Q: A helix methionine, ringed by binder side chains, marks this site on a protein-tyrosine-phosphatase from Coriobacteriia.

The target sequence is: MRDIHCHILPGVDDGARDLTMSLEMLRAARSAGVTRIVCTPHCRDPYFDYERMRASFALLREHAGGFPLTMGFEVAYPKLMELGIEQWARRLCFEGSNEFLLELDPRCTERDFIDYERAIVQLQGMGMSVIIAHPERYRAIQENIDLAERLVDMGCLLQASSDFMAGGRFGAEKKPAKRMFKRGLYRYIASDAHCPEHYGYLKRALRKYPQRGSHGRL

The starting minibinder is: KIREYYESDNLRIYRFKRPDGTRIYAGQLDGKLRYAFLRRRNSDEPERIPISEFERILKELER

Folding the sequences together gives this model.
């Protein structure tokens, strides 16, 4: 399967701290059934440094033994607005595609969705395929699942982070994720891995929610 | 067949379903259609369509 969301690049964000840890993560990903990885470091404060992240990707690629790796980003909405959509959207897509991984504010309210929808329309008008990261983590969606359906209805693809099975405190992520799976709203399951142990959640999620094809697709 | 849309702060999202189960969506920002796509009955994969094709479909629905 293709893992479209992970923090495997060495030394650039809160994921892998160095190349040794990145290679441990790669081994864990392979053991979980991953055959291709999109490397998606945080495009947000304090981590974002475009040139350093690309250099980190080149370093990992040199040591990955030909394992298929693609450069991408997990783009936080506030950072995207700061950088400018027209100026940066194409540079932040998954390399060689129009796939764009967008992260909303976990503490967002329904009121914030107007601004998100504006940005999404602009991105999709530029030809981007917008993927919403882990909607099960967003308070507004946890409280009103119909907001997730609105995102799908405007052309977005939704990505479940496999650690939803751990549920968060009091099941805050698990219950909304199960409801979105039941409604057929998710297109992808991805690791959102920050360490080798996180691939255990991916392996469990893939057994429970079987994929079709190599794209992590449901 | 009947169109639905959301409108706020010069933002409109068009949404409707054809009898064959095809779902059609479009986004408009600041009075301009920015994209349109469809999803076929048995597919969750959005397929882009030209803006002119969406406009023709919208005209048909207004009749």
């Amino acid at each position: 399967m293709r893992d479209i969301h992970c923090h495997i690049l060495p030394g650039v964000d809160d994921g892998a701290r160095d190349l040794t840890m990145s290679l441990e993560m790669l081994r864990a990903a392979r053991s979980a059934g991953v055959t291709r990885i999109v490397c998606t470091p945080h495009c947000r404060d304090p981590y974002f440094d475009y040139e350093r992240m690309r250099a980190s990707f080149a370093l990992l690629r040199e040591h990955a033994g030909g394992f298929p790796l693609t450069m991408g980003f997990e783009v936080a909405y506030p950072k995207l607005m700061e950088l400018g959509i027209e100026q940066w959207a194409r540079r932040l897509c998954f390399e060689g595609s129009n796939e764009f991984l967008l992260e909303l504010d976990p503490r967002c309210t329904e009121r914030d969705f107007i601004d998100y929808e504006r940005a999404i329309v602009q991105l999709q008008g530029m030809g981007m395929s917008v993927i919403i990261a882990h909607p099960e983590r967003y308070r507004a969606i946890q409280e009103n699942i119909d907001l997730a359906e609105r995102l799908v209805d405007m052309g977005c693809l939704l990505q479940a982070s496999s650690d939803f099975m751990a549920g968060g405190r009091f099941g805050a992520e698990k219950k909304p994720a199960k409801r979105m799976f039941k409604r057929g709203l998710y297109r992808y399951i991805a690791s959102d891995a920050h360490c080798p142990e996180h691939y255990g959640y991916l392996k469990r999620a893939l057994r429970k929610y079987p994929q079709r094809g190599s794209h992590g697709r449901l | 067949k009947i169109r639905e849309y959301y409108e706020s702060d010069n933002l409109r999202i068009y949404r409707f379903k054809r009898p064959d189960g095809t779902r059609i969506y479009a986004g408009q920002l600041d009075g301009k259609l920015r994209y349109a796509f469809l999803r076929r009955r048995n597919s969750d994969e959005p397929e882009r369509i030209p803006i002119s094709e969406f406009e023709r479909i919208l005209k048909e629905l207004e009749r």

How do they meet?

A: Every structure and outcome here is computed, and none is measured. The binder (residues 1 to 63; higher numbers are the target's) lays its strands across target helices. Its Ile13, Tyr35 and Phe37 surround that methionine, Met154, and Tyr35 also hydrogen-bonds to Gln124. From the binder's loops, Asp9 forms a salt bridge with Arg118, and Glu45 with Arg187. This design is the parent, and a parent is replaced only by a mutant that outranks it.

Q: What do the strand substitutions p.Tyr6Gln, p.Ser8Met and p.Gly27Ile do?

A: The mutant ranks far worse. Met8 gains packing against target Ile114 and Arg150, and Ile27 reaches Met154, but binder Leu11 and Tyr35 lose Val121. A branched side chain replacing glycine may crowd its neighbours, though its effect is not isolated.

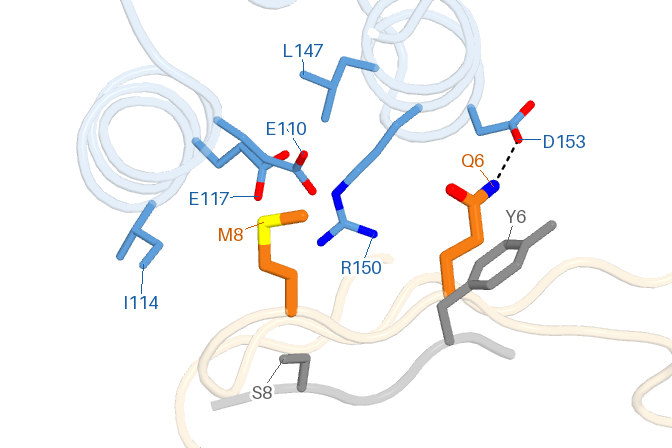
Substitutions p.Tyr6Gln and p.Ser8Met near Ile114 and Arg150, with the parent overlaid on the new pose, old side chains gray, new ones orange and target residues blue. The close-ups each come from a single predicted structure, whose polar contacts are dashed; the text counts only contacts that most of the models share.

Q: And p.Gln28Met with p.Leu29Thr, in the third strand?

A: It underperforms badly in silico. Leu29 lies against target Arg118, whereas the shorter threonine meets Val121 instead; position 28 stays peripheral. Leucine may better cover the arginine's hydrocarbon stem.

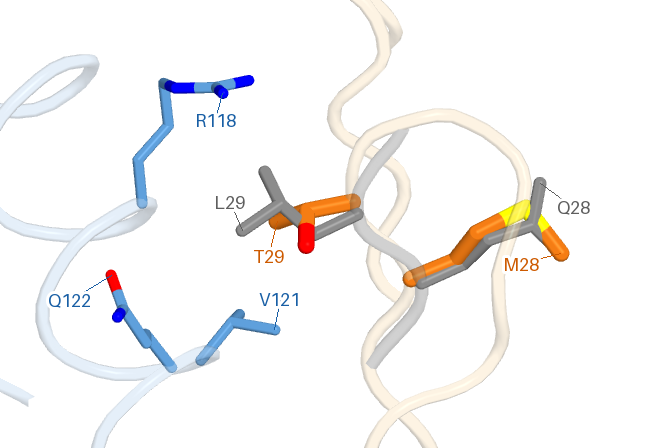
Substitutions p.Leu29Thr and p.Gln28Met with target Arg118, Val121 and Gln122.

Q: How about p.Gln28Phe, p.Arg34His and p.Pro46Ile?

A: Together they are predicted to be very damaging. Phe28 finds no lasting partner, His34 keeps Val121, and loop position 46 moves from target Leu157 to Gly127. The binder shifts, and Tyr35 and Phe37 leave Met154, perhaps because the loop loses proline's stiffness.

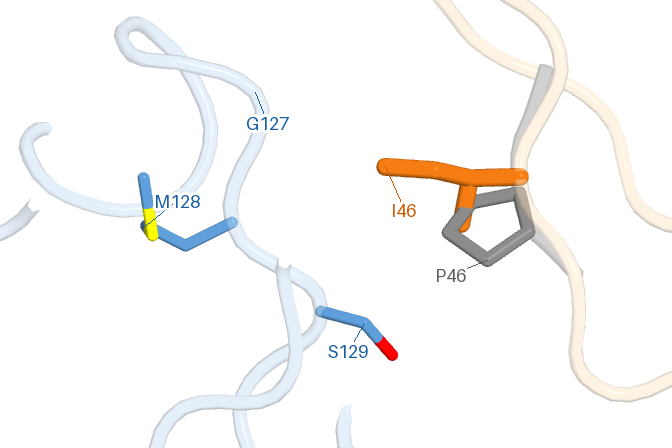
Substitution p.Pro46Ile near target Gly127 and Met128, with the parent overlaid on the new pose.

Q: What of p.Asp9Ser, p.Leu29Val and p.Asp44Ser?

A: This mutant is much less likely to bind, by the model. It cannot be placed reliably, so its contacts are unknown. In the parent, Asp9 and Leu29 both engage target Arg118, and removing charge and bulk there plausibly costs an anchor.

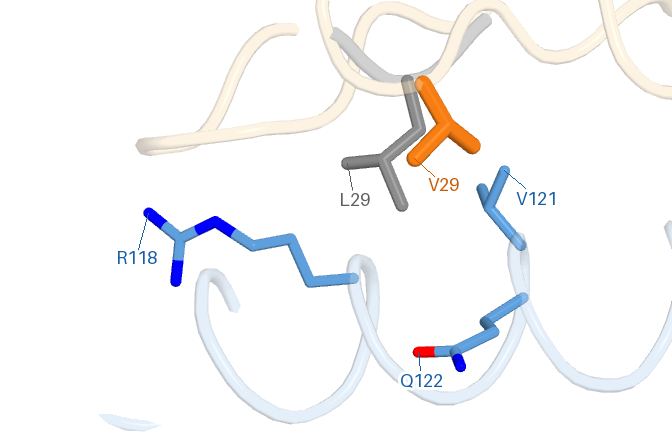
Substitution p.Leu29Val, laid onto the parent's pose, near target Arg118, Val121 and Gln122.

Q: What happens with p.Ile13Arg, p.Glu45Asp and p.Arg48His?

A: The ranking falls steeply. Asp45 keeps the bridge to Arg187, but His48 lacks arginine's hydrogen bonds to the target backbone at Gln124 and Met128. In the second strand, Arg13 pairs with Glu117 yet sits near Arg150, whose like charge may repel it.

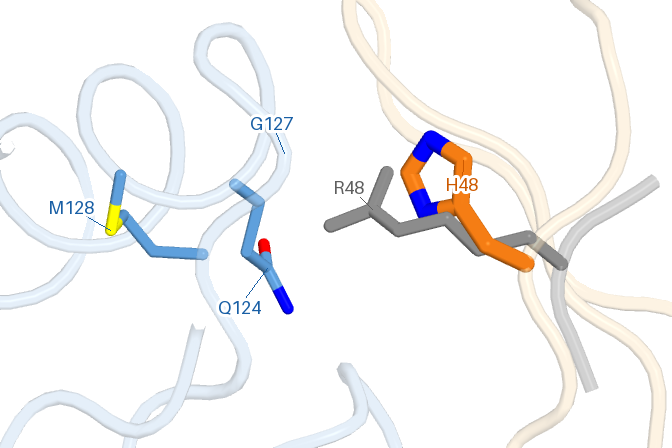
Substitution p.Arg48His with target Gln124, Gly127 and Met128.

Q: And p.Tyr6Asp, p.Ile13Ala and p.Tyr35Glu?

A: They are predicted to be severely damaging, and no dependable arrangement emerges. Ile13 and Tyr35 cover target Met154 in the parent. Trimming one and charging the other probably spoils that nonpolar fit.

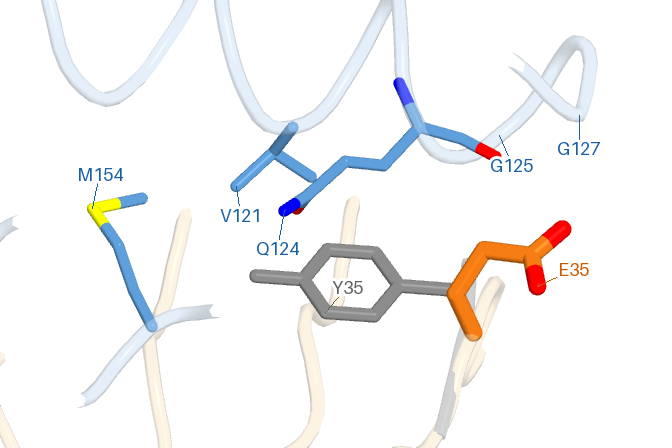
Substitution p.Tyr35Glu with target Val121, Gln124 and Met154.

Q: How does p.Gly27Gln with p.Phe37Tyr fare?

A: It ranks far worse, with its placement uncertain. The parent's Phe37, in the fourth strand, rests on target Met154 and Gly155. Both substitutions add bulk and polarity where room may be short.

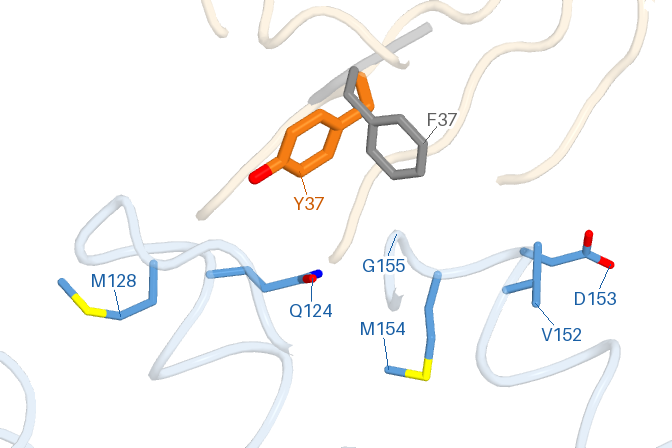
Substitution p.Phe37Tyr, laid onto the parent's pose, near target Met154 and Gly155.

Q: Suppose p.Phe37Tyr comes with p.Asp44Tyr instead?

A: That also underperforms heavily in silico. Tyr37 hydrogen-bonds to the backbone of Met154 and Gly155, and Tyr44 to that of Gly184, while binder Tyr35 loses packing on Gly125 and Met154. Extra hydrogen bonds do not guarantee a better prediction.

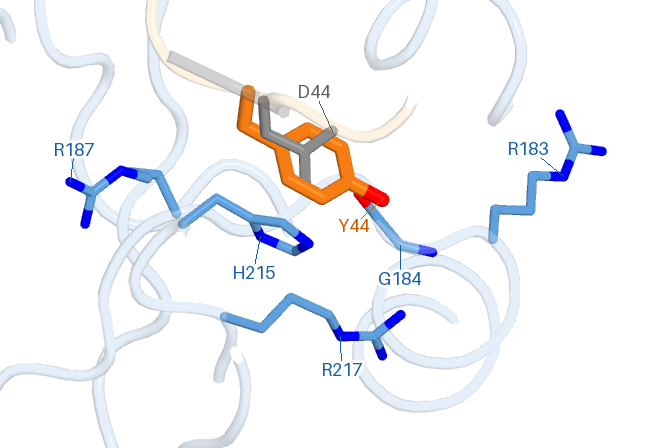
Substitution p.Asp44Tyr with target Gly184, Arg187 and Arg217.

Q: What about p.Ile13Val and p.Arg39Trp?

A: Binding becomes far less likely, by the model, which offers no trustworthy pose. Valine shortens a side chain that touches target Met154, and tryptophan replaces an arginine that hydrogen-bonds to the Val152 backbone. Either could matter.

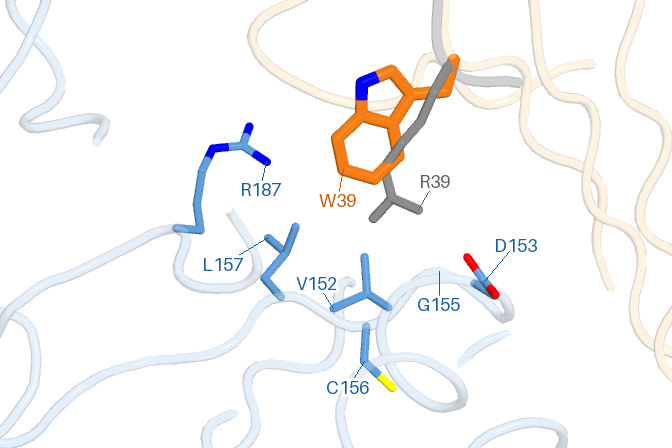
Substitution p.Arg39Trp with target Val152, Gly155 and Leu157.

Q: And p.Ser8Ile with p.Arg39Phe?

A: The pair ranks far below the parent. Ile8 settles against target Ile114, which serine only grazes, but Phe39 gives up Val152 and finds no replacement. Binder Arg48 also loses its bond to Met128. Position 39 may suit a flexible polar chain better than a ring.

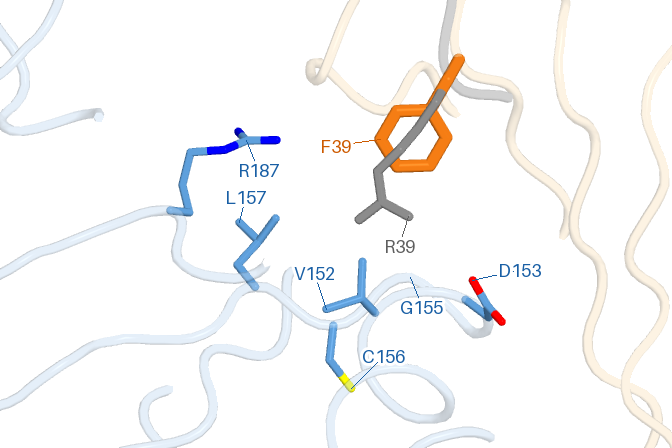
Substitution p.Arg39Phe with target Val152, Gly155 and Leu157.

Q: What comes of p.Arg34Thr and p.Glu45Ala?

A: They are predicted to be highly damaging. Thr34 still touches target Val121, but alanine cannot form the salt bridge to Arg187, and Tyr35 and Phe37 stop packing against Met154. The lost charge pair is a plausible contributor.

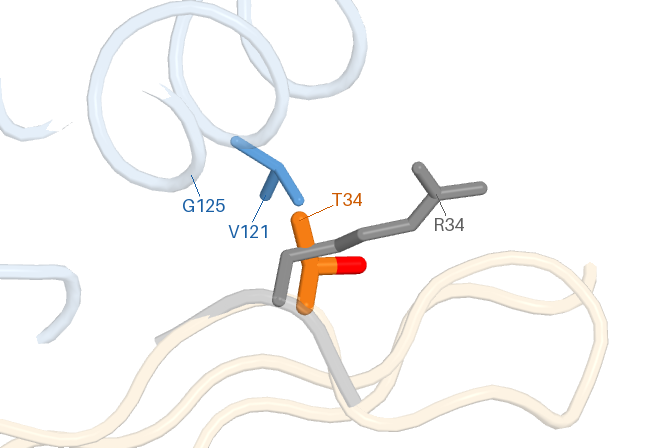
Substitution p.Arg34Thr with target Val121 and Gly125.

Q: How about p.Ser8Ile with p.Phe37Leu?

A: This mutant outperforms the parent in silico and takes its place. Ile8 again meets target Ile114, and binder Asn10 again gains a hydrogen bond to Arg118. Leu37 keeps Gly155 but releases Met154. Since Ile8 also appears in a poorly ranked mutant, its companion substitution seems to matter. The contacts explain the gain only partly, as Arg15 loses its bridge to Asp153, Tyr35 its packing on Met154, and Arg39 its bond to Val152.

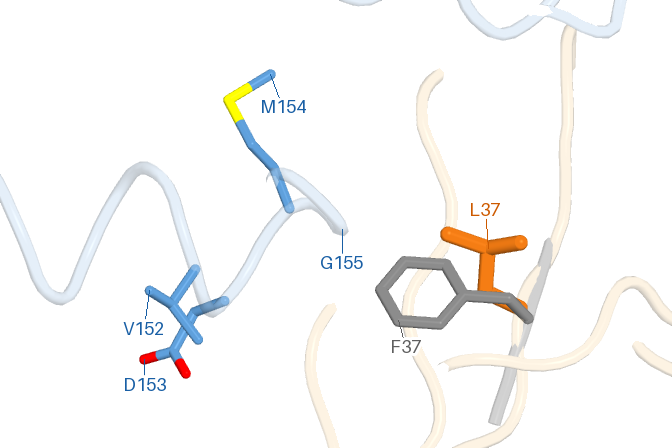
Substitution p.Phe37Leu with target Met154 and Gly155.

Q: On that new parent, what do p.Leu29Glu and p.Leu37Ser do?

A: The mutant ranks much worse. Glu29 hydrogen-bonds to target Gln122 but leaves Arg118, and Ser37 hardly reaches Gly155. New salt bridges from binder Arg23 and Arg39 apparently cannot make up for the lost nonpolar packing.

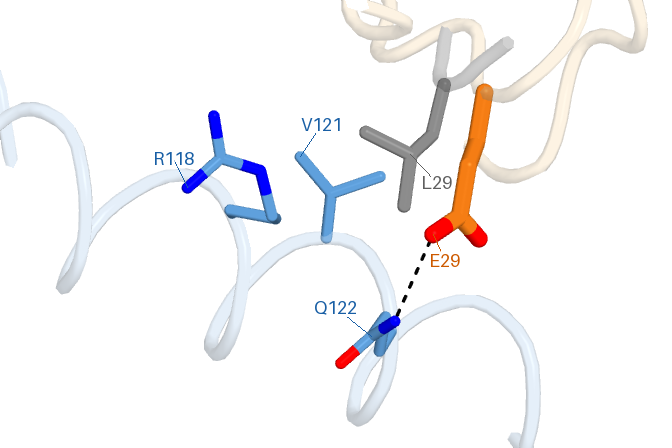
Substitution p.Leu29Glu with target Arg118, Val121 and Gln122.

Q: And p.Arg23Tyr, p.Arg34Phe and p.Glu45Phe?

A: By the model, this mutant is far less likely to bind, and its position is unresolved. In the parent, Arg23 has no stable partner, Arg34 touches Val121 and Glu45 pairs with Arg187. Removing that acid may again be costly.

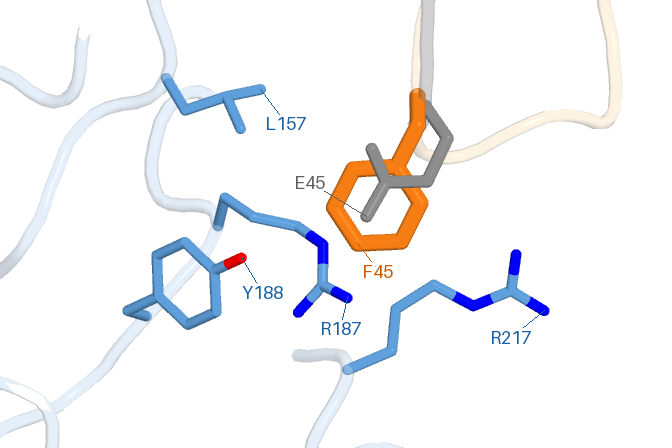
Substitution p.Glu45Phe, laid onto the parent's pose, near target Leu157, Arg187 and Tyr188.

Q: What of p.Arg15Trp, p.Gln28Arg and p.Arg39Tyr?

A: It underperforms by a wide margin in silico. Trp15 keeps the packing on target Asp153, while positions 28 and 39 make little contact before or after. The harm may be indirect, since Leu37 loses Gly155 and Glu45 its bridge to Arg187.

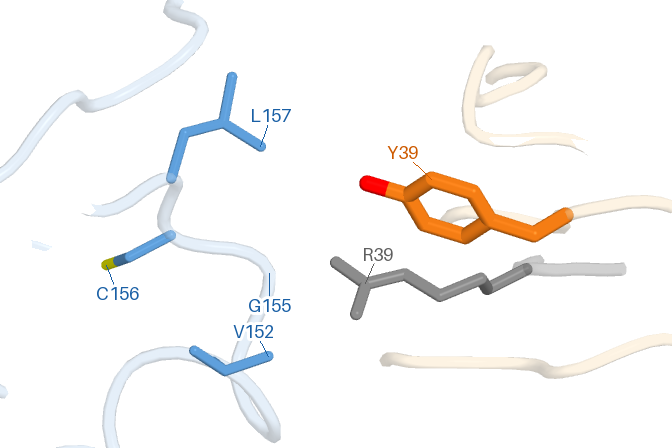
Substitution p.Arg39Tyr with target Val152, Gly155 and Leu157.

Q: What happens with p.Ile8Tyr, p.Asn10Asp and p.Arg48Phe?

A: They are predicted to be advantageous, and all carry forward. Tyr8 keeps the contact with target Ile114. Asp10 replaces a hydrogen bond to Arg118 with a salt bridge, alongside Asp9. Phe48 trades backbone hydrogen bonds for packing across Gln124, Gly127 and Met128. Charge pairing and a broad nonpolar ring may both help, but no substitution can be credited alone.

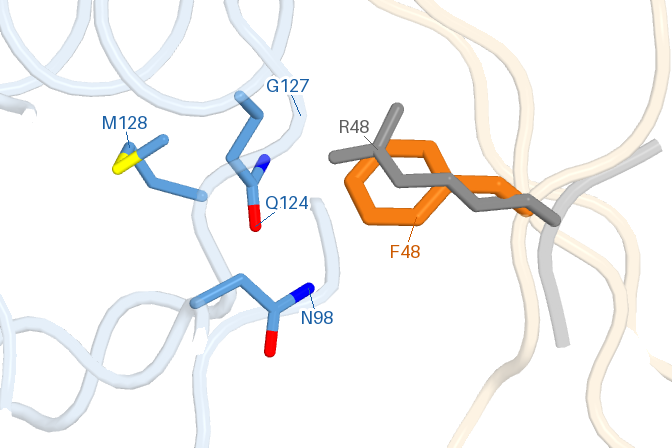
Substitution p.Arg48Phe with target Asn98, Gln124, Gly127 and Met128.

Q: Which design is best overall?

A: That mutant, which ranks better than the start and has a confidently predicted interface. It carries p.Ser8Tyr, p.Asn10Asp, p.Phe37Leu and p.Arg48Phe.

Its sequence is: KIREYYEYDDLRIYRFKRPDGTRIYAGQLDGKLRYALLRRRNSDEPEFIPISEFERILKELER

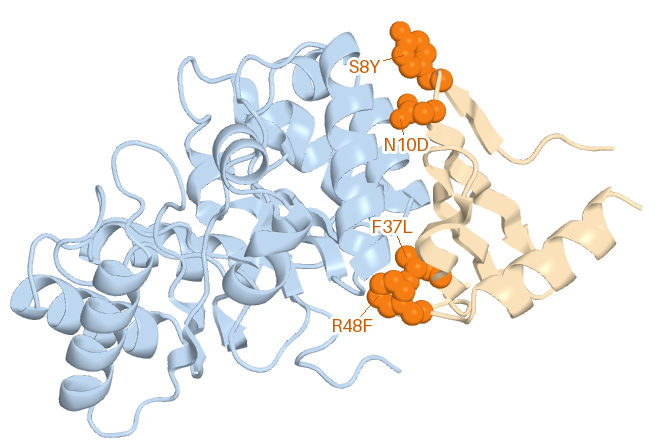
The whole final complex, with the target pale blue, the binder pale orange and side chains that differ from the start as orange spheres.

Q: So what does this target want from a binder?

A: The predictions favor a largely nonpolar centre flanked by acidic loops. In the centre, binder Ile13 covers Met154, Tyr35 engages Val121 and Gln124, Leu29 lies along Arg118, and Leu37 rests on Gly155. On the flanks, acids at 9 and 10 pair with Arg118, and Glu45 with Arg187. The improved designs also place isoleucine or tyrosine at 8 against Ile114, and the best has phenylalanine at 48 over the Gly127 loop.

The predictions disfavor mutants that remove the acid at 9 or 45, enlarge Gly27, shrink or charge Ile13, Leu29 or Tyr35, or put a hydroxyl at 37 or a ring at 39. Every mutant combines substitutions, so each of these preferences remains an inference.